# Design review: an antibody Fv against a Mesorhizobium recombinase family protein

The target is a recombinase family protein from Mesorhizobium.

Target sequence: MSIEEADRFAQTVLPIIASIQVSGIASLRGLAIALNNRGVRTARGGRWQVSNVRNILARQSPANLLL

Starting Fv: VH: QVQLVQSGAEVKKPGSSVKVSCKASGGNFLMYNIHWVRQAPGQGLEWMGIIKVLIDKTYYNQRFKGRVTITADESTSTAYMELSSLRSEDTAVYYCARSLYIVGSSNQLDVWGQGTLVTVSS VL: DIVMTQTPLSLSVTPGQPASISCRSSQSLLRKNGKTYLHWYLQKPGQSPQLLIYEVSNRFSGVPDRFSGSGSGTDFTLKISRVEAEDVGVYYCMQASGEPLTFGQGTKLEIK

Co-folded model of the target and the binder:
């Protein structure tokens, strides 16, 4: 998967993660479980693990302090 | 319930350094952004910088970048702020405060430590 | 730096009366995502600051509904509909739309 494809995938999933966080889920594991329960798949079609959630959040390496 | 507990008051001489700790409990420290804010006696609040724990990334107010170092230790759920080359003007209460690492976050400081008085005198 | 200017710097209010505090920024706080990152804090005597209002108008958990925030762009207002003795302290606005994060000078609220 290219860097550009990974970034496009992240842009589609991050709003879903934001909505899950607003619902009160505060851990990487909780986010992974919530994504899986909603039927959301990883970029490669697998189930979400803590490492996938950490990686997608970390890909938002912003130019400033704002996320 | 999330708490931030800071190290105790310090008295320092000009030219020395101080390192203040900020221990988090009751939550998921990896998902915290820890800010440092100081308040000189009788004065307002001044933002010093932030560490985003999840990605181990720091951002400094340019006024302090040459003298301030912010770090975090995930294993102890503790953030640190070190200020070097102290001067009398650095006498202040130093606060740590949290914002959550949330997509689209506005960096509101929703939990604050109790503050650490640092006095710099000859 | 985005300069945040509060007025008044001090006010004295009879209990039960309203209070209004203005905060102005040197540039717009509206972000491209349509959000405005302007927050209000109260520092009660001898205490750490505490969050009151985030993103202009959202009351933080546990904050009484007599506190409200409004505004847009560069002009923002915190209102207390009926001041109580526990509301004494210094009120700060803060912006998080630009680096560095900056606070207003503070507004000291006292009871007459």
């Amino acid at each position: 998967m290219s860097i550009e494809e990974a970034d496009r995938f992240a842009q589609t999933v991050l709003p879903i993660i934001a909505s899950i966080q607003v619902s009160g889920i505060a851990s990487l594991r909780g986010l992974a479980i919530a994504l899986n329960n909603r039927g959301v798949r990883t970029a490669r079609g697998g189930r979400w693990q803590v490492s996938n959630v950490r990686n997608i959040l970390a890909r938002q390496s912003p130019a400033n302090l704002l996320l | 319930q999330v708490q931030l507990v800071q190290s105790g008051a310090e008295v320092k001489k000009p030219g020395s350094s101080v390192k203040v700790s900020c221990k988090a409990s009751g939550g998921n420290f990896l998902m915290y952004n820890i800010h440092w804010v100081r308040q000189a006696p009788g004065q307002g609040l001044e933002w010093m910088g932030i560490i985003k724990v999840l990605i181990d990334k720091t951002y400094y107010n340019q006024r302090f970048k040459g003298r301030v170092t912010i770090t975090a230790d995930e294993s102890t759920s503790t953030a640190y702020m070190e200020l070097s080359s102290l001067r009398s003007e650095d006498t202040a209460v130093y606060y740590c405060a949290r914002s959550l690492y949330i997509v689209g976050s506005s960096n509101q400081l929703d939990v604050w430590g109790q503050g650490t008085l640092v006095t710099v005198s000859s | 730096d985005i300069v945040m200017t509060q007025t008044p710097l001090s006010l004295s209010v009879t209990p039960g009366q309203p209070a209004s505090i203005s905060c102005r920024s040197s540039q717009s706080l509206l972000r491209k995502n349509g959000k405005t990152y302007l927050h209000w804090y109260l520092q009660k005597p001898g205490q750490s600051p505490q969050l009151l209002i985030y993103e202009v108008s959202n009351r933080f958990s546990g904050v009484p509904d007599r506190f409200s925030g409004s505004g847009s762009g560069t002009d923002f207002t915190l209102k207390i509909s009926r001041v109580e003795a526990e509301d004494v302290g210094v009120y700060y606005c803060m912006q998080a739309s630009g680096e560095p994060l900056t606070f207003g000078q503070g507004t000291k609220l006292e009871i007459k």

Every structure and binding verdict here comes from computation, not from experiment.

## Around target Leu57 and Leu28

Step 1 mutates heavy-chain tyrosine 101 to tryptophan (numbering is sequential along each chain). The tyrosine rests against target Leu57 and hydrogen-bonds to that residue's backbone, while its own backbone bonds to target Gln21. Predicted affinity goes down. Tryptophan touches target Leu57 and Leu67, but both hydrogen bonds disappear and the pose shifts, suggesting that the larger ring fits poorly.

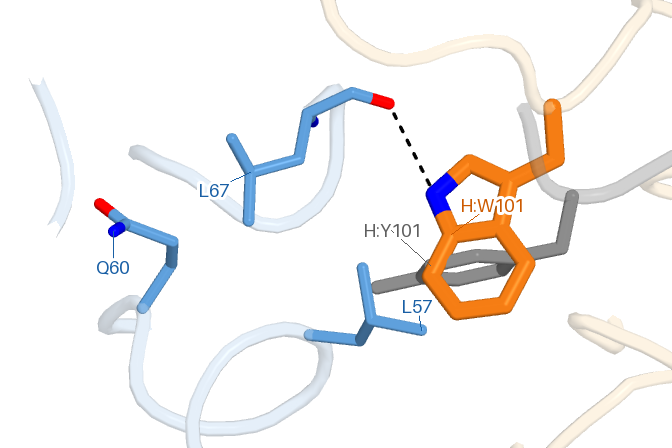
Heavy-chain tyrosine 101 (gray) to tryptophan (orange), with target Leu57, Gln60 and Leu67 (blue). The close-ups each come from a single predicted structure, whose polar contacts are dashed; the description keeps to bonds found in a majority of the models.

Step 2 pairs the same mutation with heavy-chain leucine 30 to isoleucine, replacing a contact with target Leu28 and Arg54. Modelled binding deteriorates relative to the parent, still the starting Fv. No reliable pose emerges, so contacts cannot explain the loss.

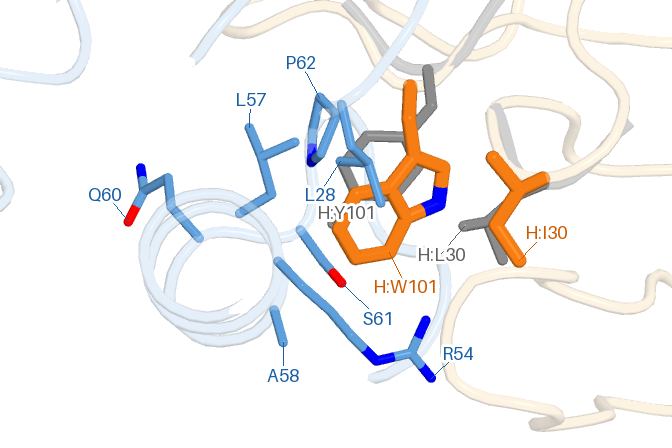
Heavy-chain tyrosine 101 to tryptophan and leucine 30 to isoleucine, with target Leu28, Arg54 and Leu57.

## The target's C-terminal tail

Step 3 changes heavy-chain tyrosine 59, which lies against target Asn64 and Leu65, to glutamine. The substitution is predicted to be neutral for affinity and is not kept. Glutamine meets target Leu65 and Leu67, so the ring appears dispensable.

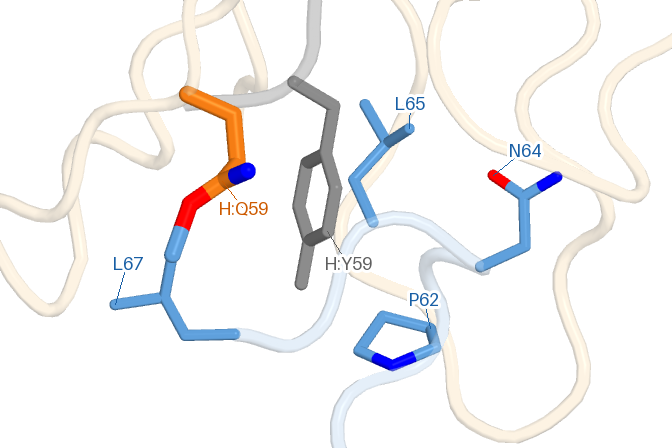
Heavy-chain tyrosine 59 to glutamine, with target Asn64, Leu65 and Leu67.

Step 4 evaluates heavy-chain tyrosine 59 to phenylalanine, and the result is expected to bind about as tightly as the parent, which stays. Phenylalanine retains both contacts and adds target Ala63, suggesting that the hydroxyl contributes little.

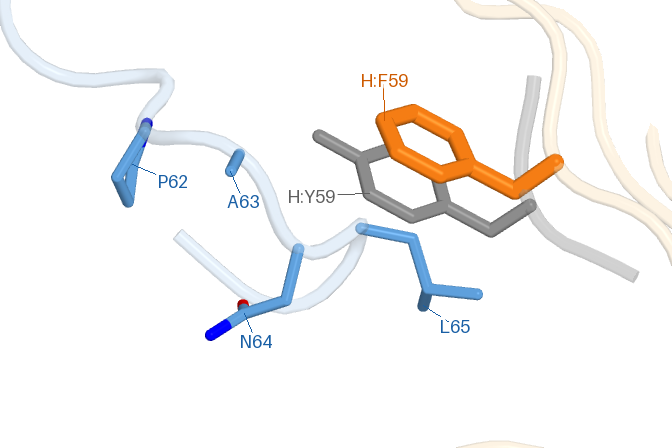
Heavy-chain tyrosine 59 to phenylalanine, with target Ala63, Asn64 and Leu65.

Step 5 combines heavy-chain tyrosine 59 to serine with light-chain glutamate 99 to asparagine. The glutamate touches target Leu65 and hydrogen-bonds to its backbone. Computed affinity is maintained, and the parent stands. Serine makes no lasting contact and asparagine only grazes target Leu66. Heavy-chain Trp47 and Ile50 pick up target Leu67, so the tail may compensate by rearranging.

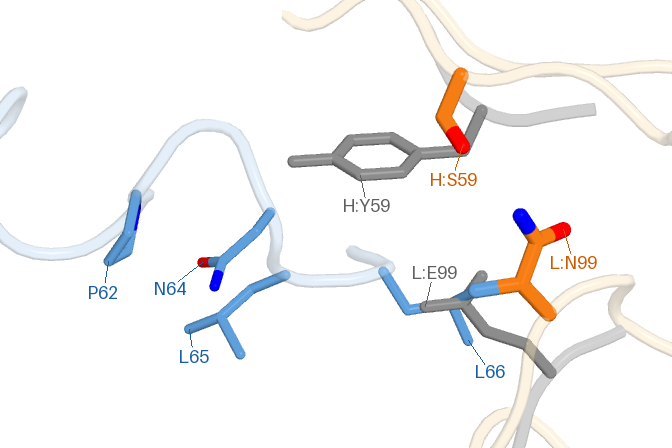
Heavy-chain tyrosine 59 to serine and light-chain glutamate 99 to asparagine, with target Asn64, Leu65 and Leu66.

## The helix end at target Ala58

Step 6 mutates heavy-chain lysine 57 to leucine and tyrosine 101 to phenylalanine. The lysine has no stable contact, while the tyrosine engages target Gln21 and Leu57. Predicted affinity goes up, and this variant becomes the parent. The new leucine meets target Ala58. Phenylalanine loses the hydrogen bond to target Leu57 but keeps that packing and the backbone bond to target Gln21. The pose shifts, bringing heavy-chain Met31 against target Gln21 and Ala26. Nonpolar side chains plausibly suit this patch, though neither mutation can be credited alone.

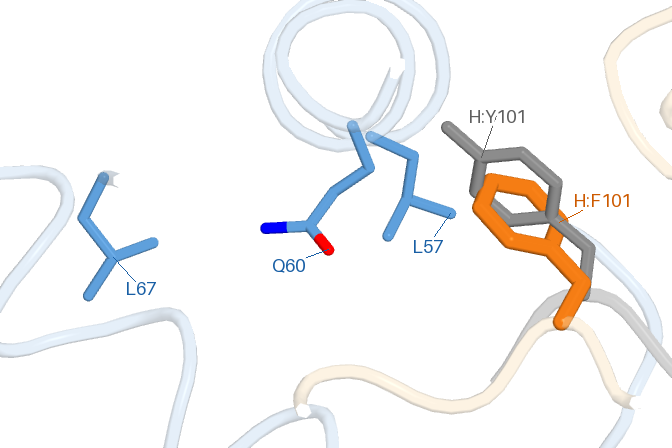
Heavy-chain tyrosine 101 to phenylalanine, with target Leu57, Gln60 and Leu67.

Step 7 changes heavy-chain phenylalanine 101, which covers target Leu57, to aspartate, and heavy-chain glycine 104, which has no regular partner, to histidine. Modelled binding deteriorates. Aspartate only brushes target Gln21, and histidine target Gln60. Replacing the ring with a charge beside a leucine is a likely cost, although the histidine may contribute.

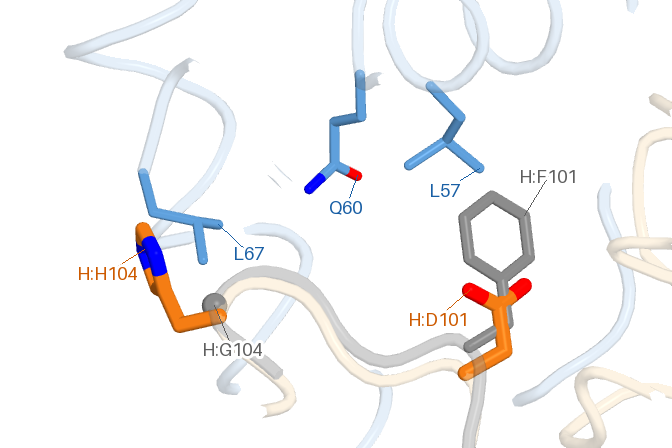
Heavy-chain phenylalanine 101 to aspartate and glycine 104 to histidine, with target Leu57, Gln60 and Leu67.

## CDR-H2 and CDR-L3

Step 8 takes heavy-chain isoleucine 50, which has no persistent contact in this parent, to valine. The substitution is neutral for predicted affinity and is left behind. Valine also stays clear of the target, which probably explains the indifference.

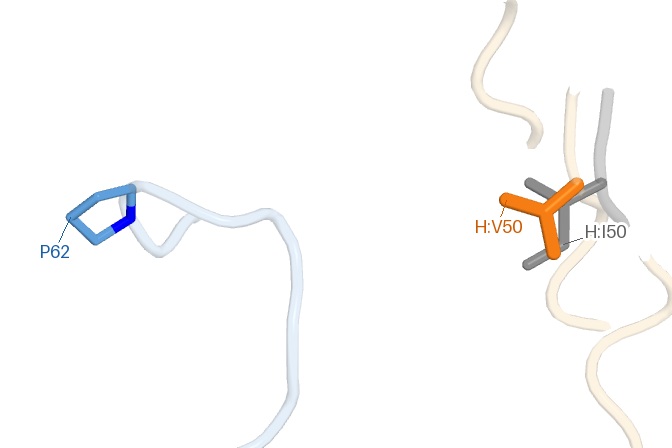
Heavy-chain isoleucine 50 to valine, with target Pro62.

Step 9 evaluates light-chain serine 97 to tyrosine, where serine skims target Pro62 and Ala63. The variant is modelled to bind as tightly as the parent and does not replace it. Tyrosine only grazes target Ala63, so its bulk seems to go unused.

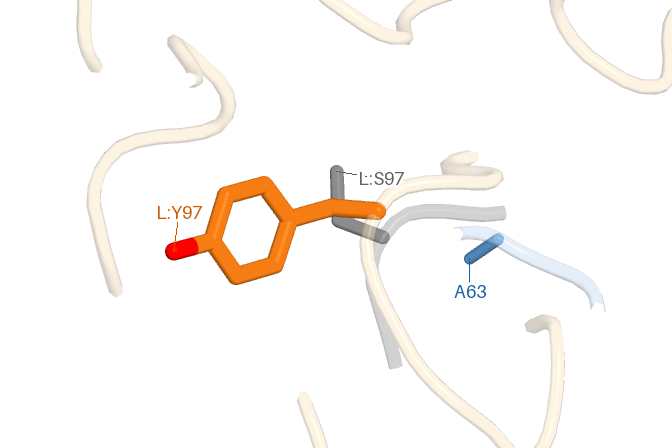
Light-chain serine 97 to tyrosine, with target Ala63.

Step 10 joins heavy-chain isoleucine 50 to tryptophan with heavy-chain leucine 54 to lysine. Of the old residues, only the leucine engages the target, at Ser27 and Leu28. Computed affinity worsens sharply. Tryptophan finds no stable contact, while lysine keeps target Leu28 and bonds to the backbone of target Ala26. A partly buried charge or crowding within the Fv could be responsible, and this step cannot separate the two.

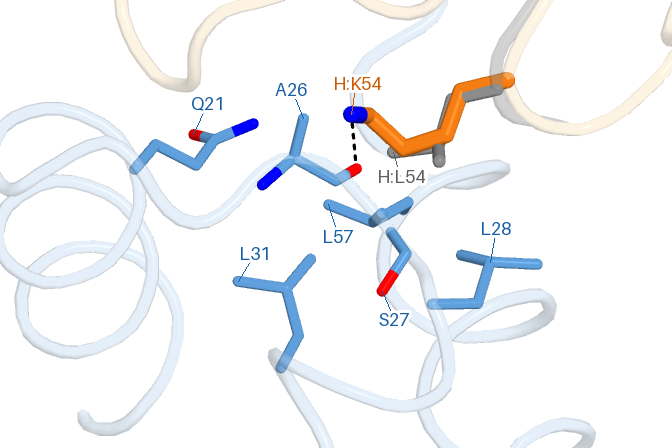
Heavy-chain leucine 54 to lysine, with target Ala26, Ser27 and Leu28.

## The target's Leu14 helix and the tail

Step 11 mutates heavy-chain lysine 52 to glutamine and valine 103 to proline. The lysine just reaches target Gln60; the valine sits against target Leu14 and Ala18, its backbone bonded to target Gln21. Predicted affinity goes up, and both mutations carry forward. Glutamine lightly touches target Gln60, Ser61 and Pro62. Proline gives up the hydrogen bond but keeps the packing and adds target Leu57, while heavy-chain Ile102 gains target Ala18. Broader nonpolar contact may explain the gain, though the credit belongs to the pair.

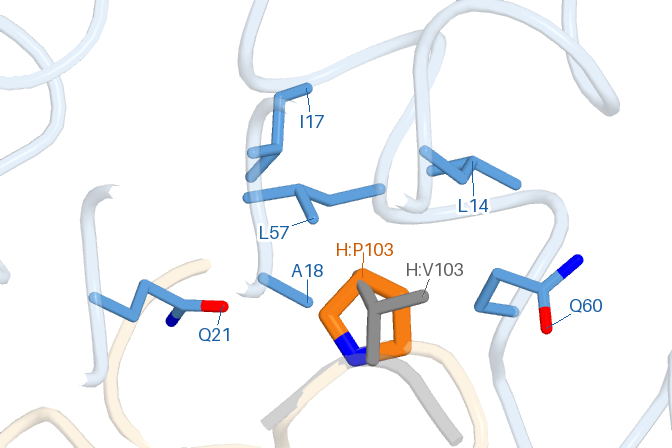
Heavy-chain valine 103 to proline, with target Leu14, Ala18, Gln21 and Leu57.

Step 12 changes heavy-chain glutamine 52 to tryptophan and light-chain arginine 31 to methionine. Both old residues make only glancing contacts, the arginine with target Asn64, Leu65 and Leu66. Modelled binding deteriorates. Methionine settles against target Leu65 and Leu66, but tryptophan scarcely reaches target Pro62, and heavy-chain Ile50 and Tyr59 lose their hold on that proline. That loss may outweigh the gains farther along the tail.

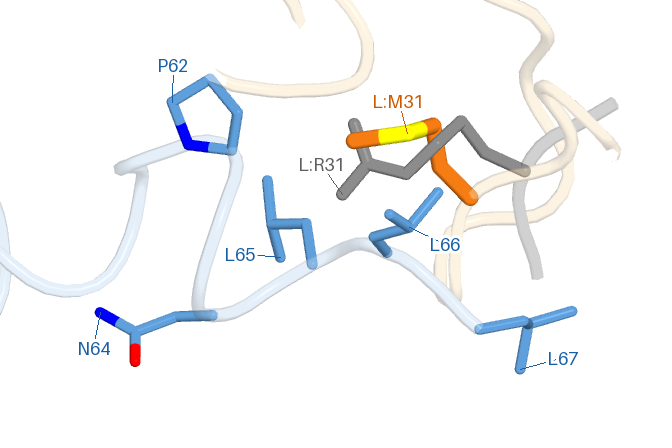
Light-chain arginine 31 to methionine, with target Pro62, Asn64, Leu65 and Leu66.

Step 13 takes heavy-chain proline 103, in contact with target Leu14, Ala18 and Leu57, to phenylalanine. The substitution enhances predicted affinity and sets a new parent. The ring spans target Leu14, Pro15 and Gln60, and heavy-chain Leu54 gains target Leu57. This mutation acts alone, and its larger nonpolar surface probably covers the helix face better.

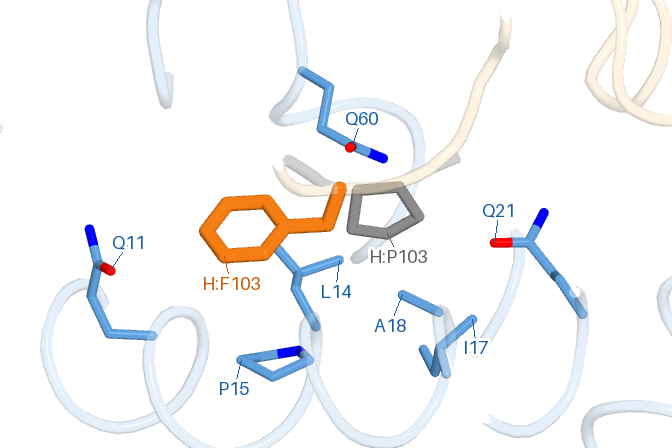
Heavy-chain proline 103 to phenylalanine, with target Leu14, Pro15, Ala18 and Gln60.

## Around target Gly24, Gln21 and Leu57

Step 14 evaluates heavy-chain asparagine 28 to leucine, where asparagine brushes target Gly24 and Ala26. The variant is predicted to bind more loosely than the parent. Leucine packs against target Gly24, and the contacts offer no clear reason for the loss.

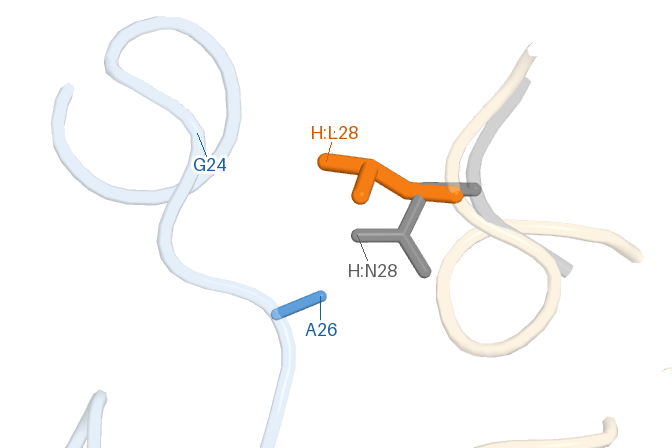
Heavy-chain asparagine 28 to leucine, with target Gly24 and Ala26.

Step 15 combines heavy-chain phenylalanine 101 to glycine with light-chain leucine 101 to histidine. The phenylalanine lies against target Leu57 and Gln60 and bonds to target Gln21; the leucine skims target Pro62 and Ala63. Computed affinity worsens. Glycine loses the packing and the hydrogen bond, and histidine only grazes target Pro62. The missing ring is the likelier cause, though it is not tested alone.

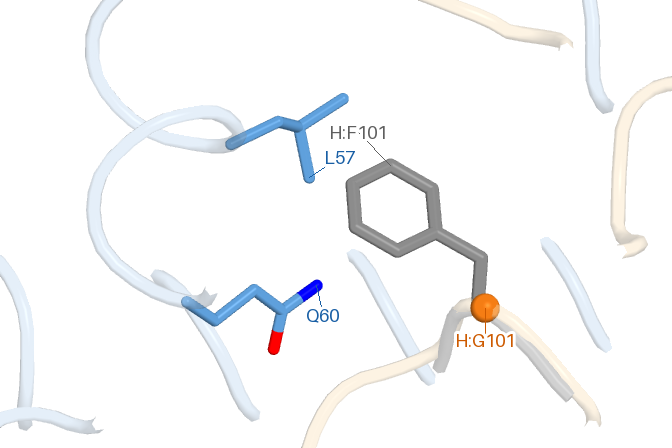
Heavy-chain phenylalanine 101 to glycine, with target Leu57 and Gln60.

Step 16 mutates heavy-chain leucine 54 to isoleucine and phenylalanine 101 to methionine. The leucine touches target Ser27, Leu28 and Leu57, and the ring touches target Leu57 and Gln60. Predicted affinity goes down. Isoleucine loses target Ser27 and methionine loses target Gln60, although the backbone bond to target Gln21 survives. Both replacements are nonpolar, so shape seems to matter at one or both positions.

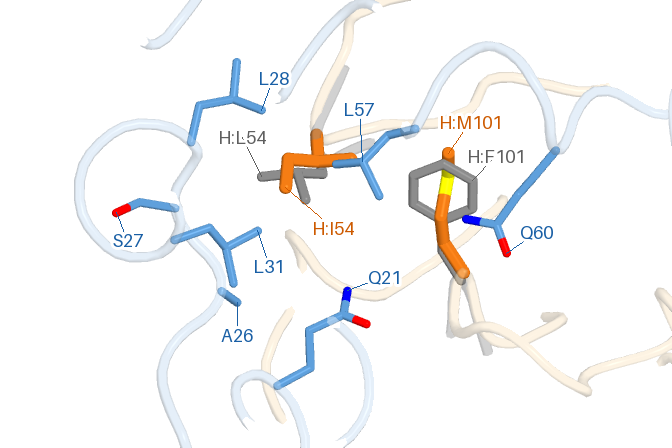
Heavy-chain leucine 54 to isoleucine and phenylalanine 101 to methionine, with target Gln21, Ser27, Leu28, Leu57 and Gln60.

## The whole interface

The best design comes from step 13 and is predicted to bind far better than the starting Fv, with a confidently modelled interface. It carries heavy-chain lysine 52 to glutamine, lysine 57 to leucine, tyrosine 101 to phenylalanine and valine 103 to phenylalanine.

Final Fv: VH: QVQLVQSGAEVKKPGSSVKVSCKASGGNFLMYNIHWVRQAPGQGLEWMGIIQVLIDLTYYNQRFKGRVTITADESTSTAYMELSSLRSEDTAVYYCARSLFIFGSSNQLDVWGQGTLVTVSS VL: DIVMTQTPLSLSVTPGQPASISCRSSQSLLRKNGKTYLHWYLQKPGQSPQLLIYEVSNRFSGVPDRFSGSGSGTDFTLKISRVEAEDVGVYYCMQASGEPLTFGQGTKLEIK

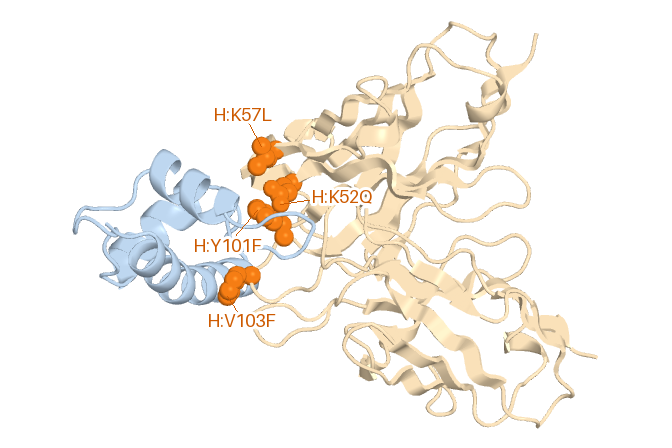
The final complex, with the target pale blue, the Fv pale orange and the mutated side chains as orange spheres.

The predictions favor a largely nonpolar heavy-chain surface against the target's helices. In CDR-H3, Phe101 covers target Leu57 and Gln60 while its backbone bonds to target Gln21, and Phe103 covers target Leu14 and Pro15. In CDR-H2, the aliphatic Leu54, Ile55 and Leu57 together meet target Leu28, Leu57 and Ala58. Along the tail, the model places polar side chains against the backbone: heavy-chain Gln52 at target Gln60, heavy-chain Asn107 at target Pro62, and light-chain Arg31 at target Asn64. Heavy-chain position 59 and light-chain positions 97 and 99 tolerate the changes tried in earlier parents, without predicted gain.

The predictions disfavor tryptophan at heavy-chain position 101 and leucine at heavy-chain position 28. On the weaker evidence of paired mutations, they also argue against aspartate, glycine or methionine at heavy-chain 101, lysine or isoleucine at heavy-chain 54, and tryptophan at heavy-chain 50 or 52.